The starting design is a 72-residue helical minibinder directed at large ribosomal subunit protein bL21.

Target sequence: MVYAIVRAGGRQEKVSVGDFVTLNRVPGGAGSTIELPALLLVDGDKVTSAAADLAKVTVTAEILQDLRGPKIVIQKFKNKTGYKKRQGHRQELTKVKITGIK

Starting design: DLYGLMRTLEEKLEELSRAKREGDERRFEEIMLSIRRVSEAILDYFIEQEEYEKAEDVFKWRRRKVEEIENQ

In silico complex, binder last:
């Protein structure tokens, strides 16, 4: 089984060909192909960790759609003053499918 | 925990060596599957800790041990 570790947002993700992964928004429309840097490659009994070797590894993914993360409401409360302020925020994300690890 | 996983791996390598010496091919294959499972757990531990070089080192060491056993 071949898989790689990639950075998706602030988190590492284990990916294999055919996996769906959500990334921070990347430019490009549905059907576009992008490459993801590998942090680690695992190919059966072979584990590759050296940066020079990993630079030769290509993880390819196809953009499927843009997504927005859950709405996060930021509220500041000062009970004594009754002050209340809400700010909505949703992360801009991109769903991709891993199409190749080589 | 890592200590327990590494100890289990070492024990399974000893069992593998015994199965090889006894010519027990079915048992040898069963132990190899168990070694792969423990190895994956150890790999996951090092991945979670972002200690990728240590993950590679353990796999190199294990590969050498299995090769030694296959050639005894």
């Amino acid at each position: 089984m071949v898989y790689a570790i990639v950075r998706a947002g602030g988190r590492q993700e284990k990916v294999s060909v055919g996996d769906f992964v959500t990334l921070n928004r990347v430019p490009g429309g549905a059907g576009s192909t992008i490459e993801l840097p590998a942090l680690l490659l695992v190919d059966g009994d072979k584990v590759t960790s050296a940066a020079a070797d990993l630079a030769k590894v290509t993880v390819t993914a196809e953009i499927l759609q843009d997504l927005r993360g859950p709405k996060i409401v930021i509220q500041k409360f000062k009970n004594k003053t009754g002050y209340k302020k809400r700010q909505g925020h949703r992360q801009e994300l991109t769903k991709v499918k891993i199409t190749g690890i080589k | 925990d890592l200590y327990g996983l590494m100890r289990t791996l070492e024990e399974k390598l000893e069992e593998l060596s015994r199965a090889k010496r006894e010519g027990d091919e079915r048992r040898f294959e069963e132990i190899m599957l168990s070694i792969r499972r423990v190895s994956e757990a150890i790999l996951d531990y090092f991945i979670e800790q972002e200690e990728y070089e240590k993950a590679e080192d353990v796999f190199k060491w294990r590969r050498r041990k299995v090769e030694e056993i296959e050639n005894q």

The binder rests on target strands and loops through helix 2, helix 3 and the loop between them. On helix 2, L43 packs against target V42, D44 pairs with target K14, and I47 lies on target I5 and L40 while its backbone hydrogen-bonds to target Q12. Loop residue E50 pairs with target R7. On helix 3, Y52, E56, F59 and R62 run from target Q12, L39 and L40 across to target S49, V47 and D45.

All structures and binding effects here are computed and would need experimental confirmation. Mutations are always in the binder, and each design is compared with the current lead, initially the starting design.

## Design 1: I47Q, E56D, F59Y

The model suggests that I47Q, E56D and F59Y together loosen binding greatly. No reliable pose emerges. Glutamine puts a polar group against hydrophobic target I5 and L40, aspartate shortens the side chain that hydrogen-bonds to target S49, and tyrosine adds a hydroxyl near target D45 and V47. Their effects cannot be separated here.

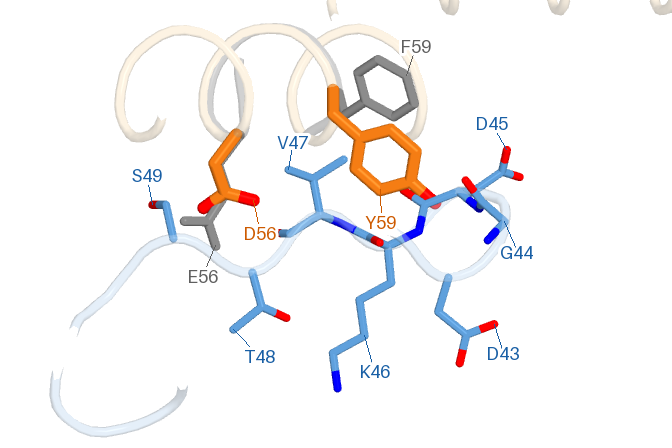
E56D and F59Y are overlaid on the earlier pose near target D45, V47 and S49, with old side chains gray, new ones orange and target residues blue. Here and below, any dashes link polar atoms that lie close in one sampled model; the description keeps to bonds found in a majority of the models.

## Design 2: Y52L

The Y52L variant has much lower predicted affinity. Tyrosine packs on target L39 and L40 and hydrogen-bonds to target Q12. Leucine is hydrophobic but cannot make that bond, which may explain why the binder finds no dependable placement.

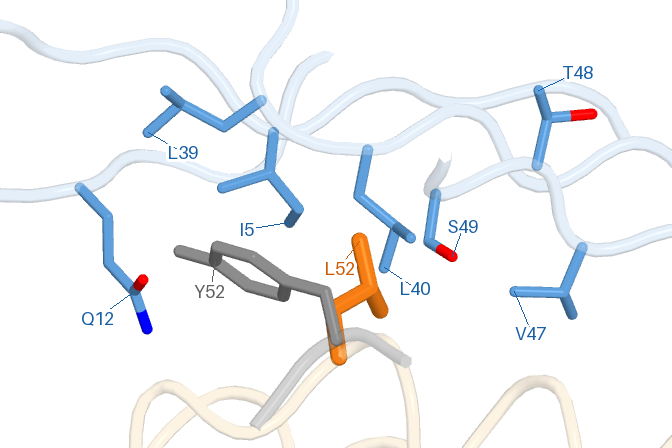
Y52L is overlaid on the earlier pose near target Q12, L39 and L40.

## Design 3: D57N

For D57N, the prediction is essentially no difference. Neither residue makes a lasting target contact from this helix 3 position, so its charge appears unimportant. The mutation is not kept.

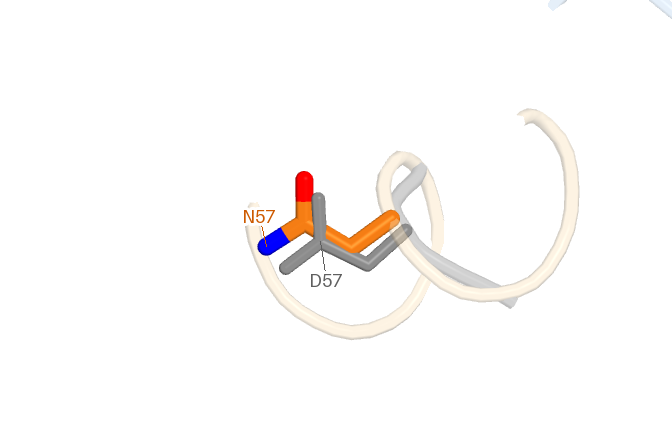
D57N is shown, with no target residue close enough to draw.

## Design 4: F59M

Once F59M is introduced, the design becomes a tighter binder in the model. Methionine packs on target D45 and V47, as phenylalanine does, and binder R63 gains a hydrogen bond to the backbone of target D45. The slimmer, flexible side chain may let helix 3 settle more comfortably. This design becomes the current lead.

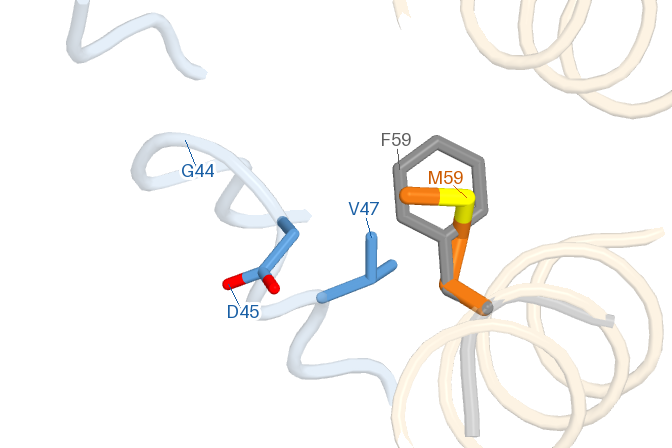
F59M is shown beside target G44, D45 and V47.

## Design 5: I47Q

I47Q alone is predicted to be strongly detrimental. In the current lead, isoleucine packs on target Y3, I5 and L40; with glutamine, the pose becomes uncertain. The backbone bond to target Q12 remains chemically possible, so the likely cost is a polar amide on a hydrophobic patch.

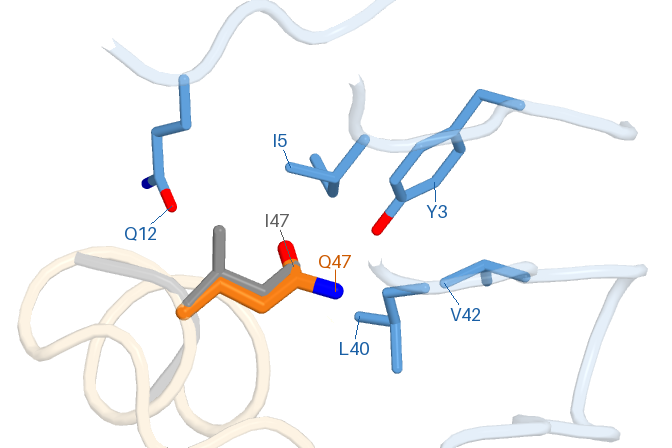
I47Q is overlaid on the earlier pose near target Y3, I5 and L40.

## Design 6: I47N, Y52S, E53Y

Together, I47N, Y52S and E53Y are expected to lower affinity sharply. The complex has no convincing arrangement. Small polar residues replace the side chains covering target I5, L39 and L40, a plausible cause. E53 only grazes target S49, and the effect of tyrosine there is unresolved.

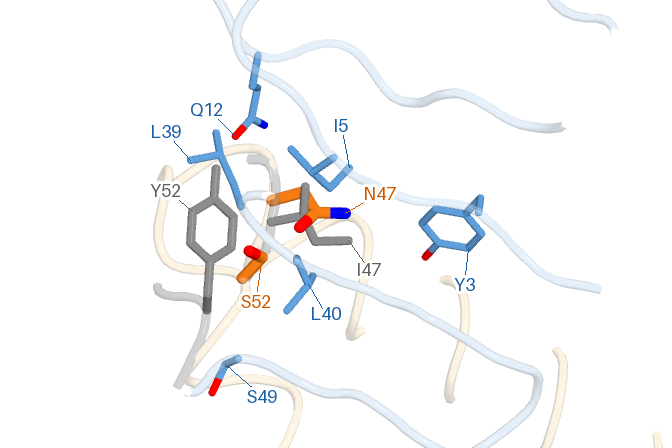
Y52S and I47N are overlaid on the earlier pose near target I5, Q12, L39 and L40.

## Design 7: E50A, E53W, R63K

Modeling suggests that E50A, E53W and R63K loosen binding substantially. Alanine gives up the salt bridge to target R7, lysine loses the hydrogen bond to the target D45 backbone, and tryptophan merely brushes target S49 and A50. Binder I47 and Y52 also lose their bonds to target Q12, so the disruption spreads beyond the mutated sites.

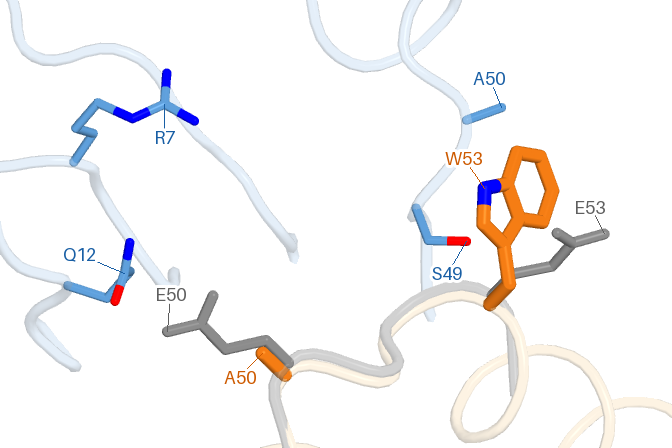
E50A and E53W are shown with target R7, Q12, S49 and A50.

## Design 8: E53N, E56F, M59L

The variant carrying E53N, E56F and M59L has far lower computed affinity and no settled pose. Phenylalanine cannot reproduce the hydrogen bonds from E56 to target S49, a likely contributor. Branched leucine may also fit differently against target V47, while E53 has little contact to lose.

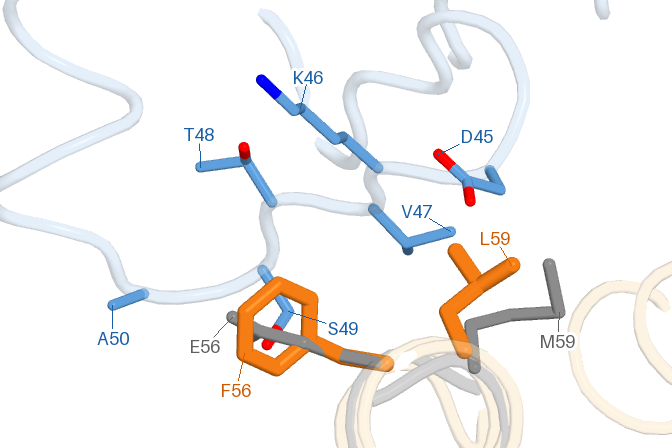
E56F and M59L are overlaid on the earlier pose near target D45, V47 and S49.

## Design 9: L43Y, E50K, E56N

For L43Y, E50K and E56N, the predicted result is much worse, with no trustworthy pose. Tyrosine adds bulk where leucine packs on target V42 and V47, lysine puts positive charge where glutamate pairs with target R7, and asparagine shortens the reach toward target S49. Any of these could contribute.

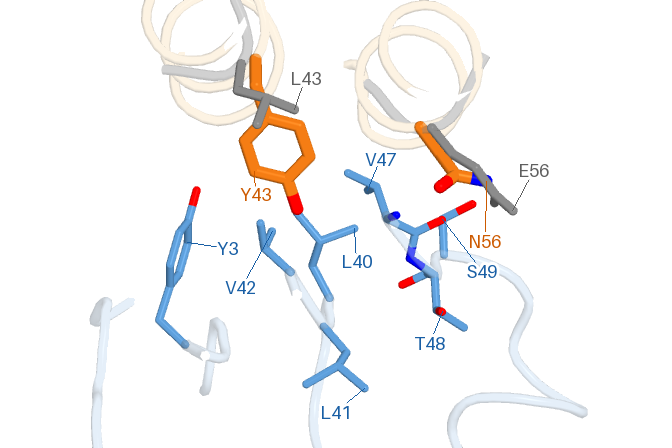
E56N and L43Y are overlaid on the earlier pose near target V42, V47 and S49.

## Design 10: E11N, E22R, S39D

With E11N, E22R and S39D introduced, the design is predicted to bind more tightly. The helix 1 positions, 11 and 22, have no persistent target contact before or after, and D39 on helix 2 only skims target D45. Elsewhere, binder E40 gains a hydrogen bond to target Y3, R62 packs on target D45, and R63 packs on target K46. The mutations' own contacts do not explain the gain. All three are carried forward in the current lead.

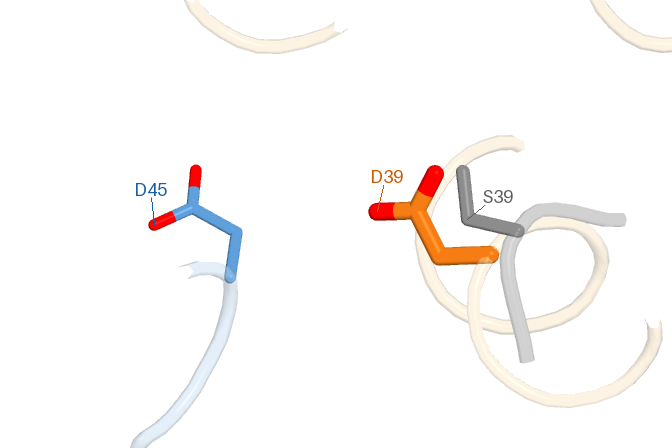
S39D is shown beside target D45.

## Design 11: R36M, I47V, E48I

The combination of R36M, I47V and E48I is computed to be highly detrimental. Methionine loses arginine's hydrogen bond to the target G44 backbone and its packing on target D45. Valine keeps target I5 but loses target L40 and Q12, and I48 drops a marginal contact with target Q12. The binder shifts, breaking its E40 bond to target Y3, its E50 salt bridge to target R7 and its Y52 packing on target L39. Valine may be too small, though it is not tested alone.

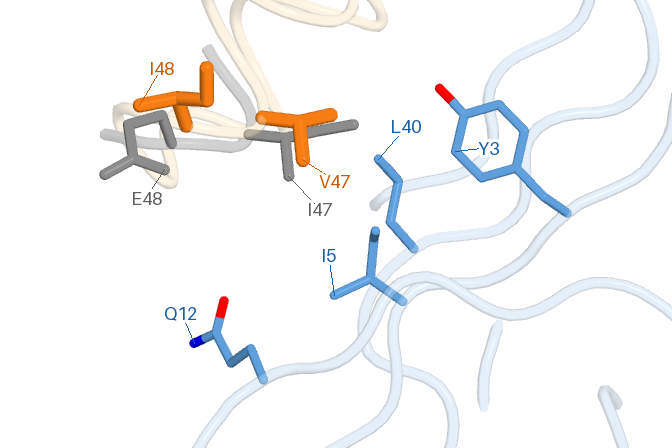
I47V and E48I are shown with target Y3, I5, Q12 and L40.

## Design 12: D39G, E40K, R62M

D39G, E40K and R62M are expected to reduce affinity markedly. The binder adopts a different pose, in which K40 bonds to the target G44 backbone and packs on target D45 and V47, replacing glutamate's bond to target Y3. Neither G39 nor M62 holds a contact, and the R62 salt bridge to target D45 is gone. The new lysine contacts apparently do not compensate.

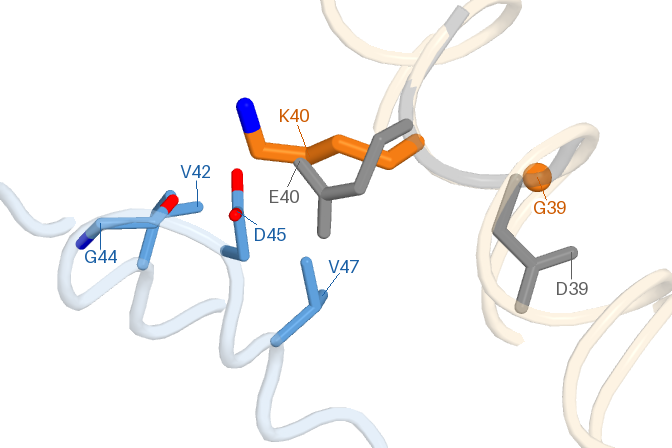
E40K and D39G are shown near target G44, D45 and V47, with the old binder overlaid on the new pose.

## Design 13: E56L

The calculation suggests that E56L greatly loosens binding, leaving the placement uncertain. Glutamate packs on target V47 and S49 and hydrogen-bonds to both the side chain and backbone of target S49. Leucine offers only packing, so those bonds are probably important.

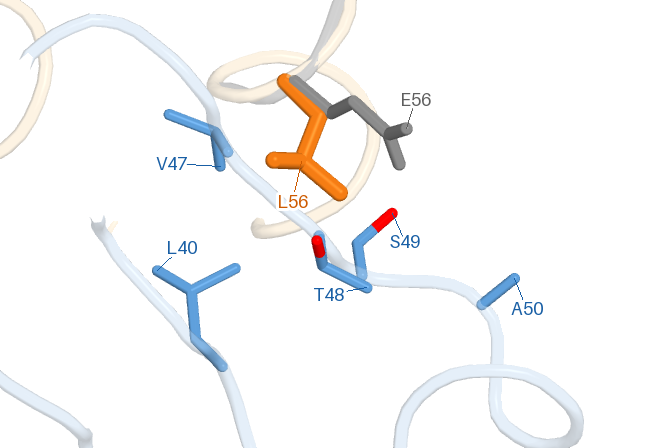
E56L is overlaid on the earlier pose near target V47, T48 and S49.

## Design 14: E50H, Y52E, E56R

The variant with E50H, Y52E and E56R has far lower predicted affinity and no reliable pose. Histidine removes the negative charge facing target R7, glutamate brings charge beside hydrophobic target L39 and L40, and arginine replaces the hydrogen-bond acceptor at target S49 with a donor. The blame cannot be apportioned.

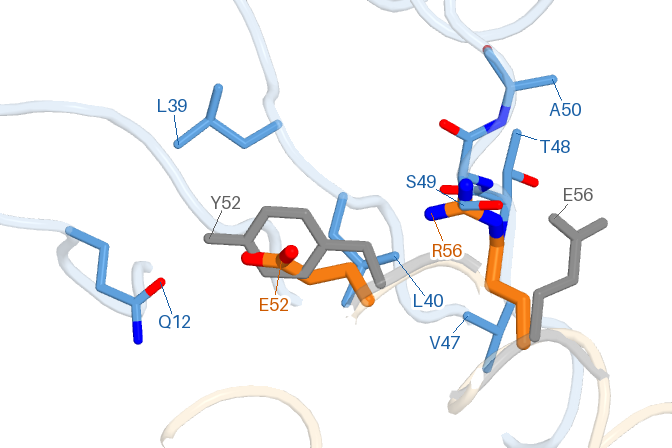
Y52E and E56R are overlaid on the earlier pose near target Q12, L39, L40 and S49.

## Design 15: Y52N

For Y52N, the model finds little difference. Asparagine keeps the hydrogen bond to target Q12 and the packing on target L40, and trades packing on target L39 for a bond to its backbone. Set against Y52L, this suggests that well-placed hydrogen bonding matters more here than an aromatic ring. The current lead retains tyrosine.

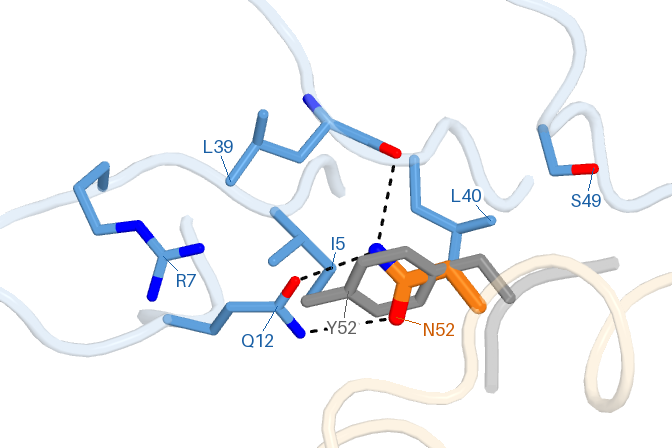
Y52N is shown with target Q12, L39 and L40.

## Design 16: R62E

Once R62E is introduced, the design is a much weaker binder in the model. Arginine packs on target D45 and forms a salt bridge with it, whereas glutamate makes no lasting contact and is probably repelled. The pose shifts, and binder I47, E50 and R63 lose their polar links to target Q12, R7 and D45, respectively.

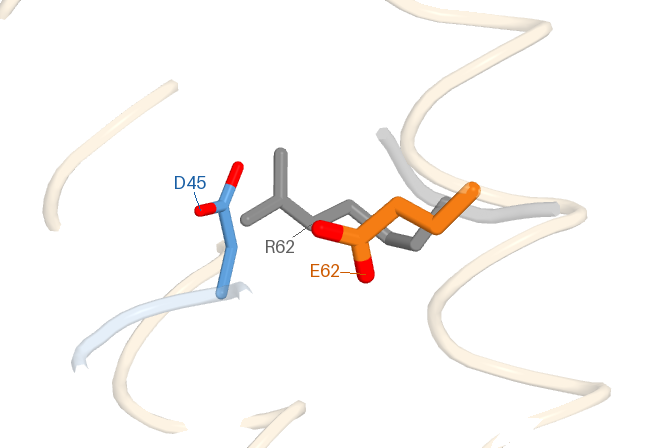
R62E is shown beside target D45.

## Design 17: I47R, A55Y, R63Q

I47R, A55Y and R63Q are predicted to be severely detrimental together, yielding no credible pose. Arginine brings charge to target I5 and L40, tyrosine may crowd target V47 where alanine just reaches it, and glutamine removes the arginine that contacts target D45 and K46. The result is consistent with I47Q, although no single cause is isolated.

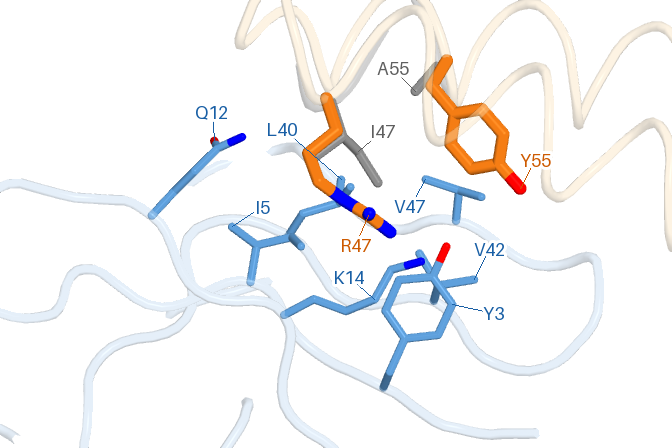
I47R and A55Y are overlaid on the earlier pose near target I5, L40 and V47.

## The final design and the target's preferences

Design 10 is the best overall. It carries E11N, E22R, S39D and F59M, has a confidently modeled interface, and is predicted to bind far better than the starting design.

Final sequence: DLYGLMRTLENKLEELSRAKRRGDERRFEEIMLSIRRVDEAILDYFIEQEEYEKAEDVMKWRRRKVEEIENQ

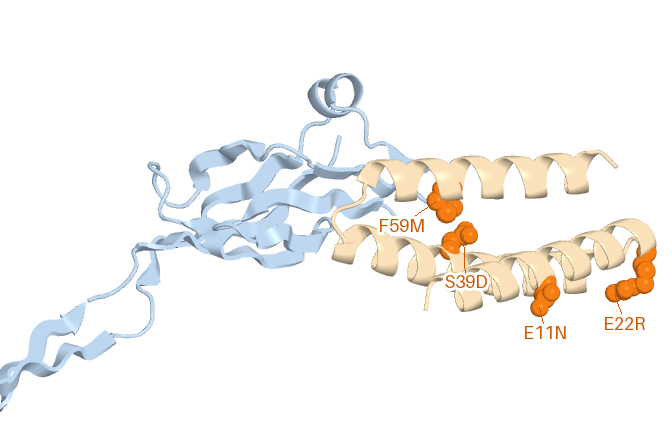
The final complex shows the target in pale blue, the binder in pale orange and the side chains that differ from the start as orange spheres.

The predictions favor a hydrophobic center surrounded by well-placed polar contacts. Single mutations support isoleucine at binder position 47 against target I5 and L40, glutamate at 56 bonding to target S49, and arginine at 62 pairing with target D45. Position 52 accepts tyrosine or asparagine, both of which bond to target Q12, and position 59 prefers methionine to phenylalanine against target D45 and V47.

Binder E50 at target R7, L43 at target V47, E40 at target Y3, and R36 and R63 around the target G44–D45 loop also appear worth keeping, although they change only in combinations. The salt bridge from binder D44 to target K14 is present but untested.

The predictions disfavor polar or charged side chains at binder position 47, purely hydrophobic replacements at 52 or 56, and negative charge at 62.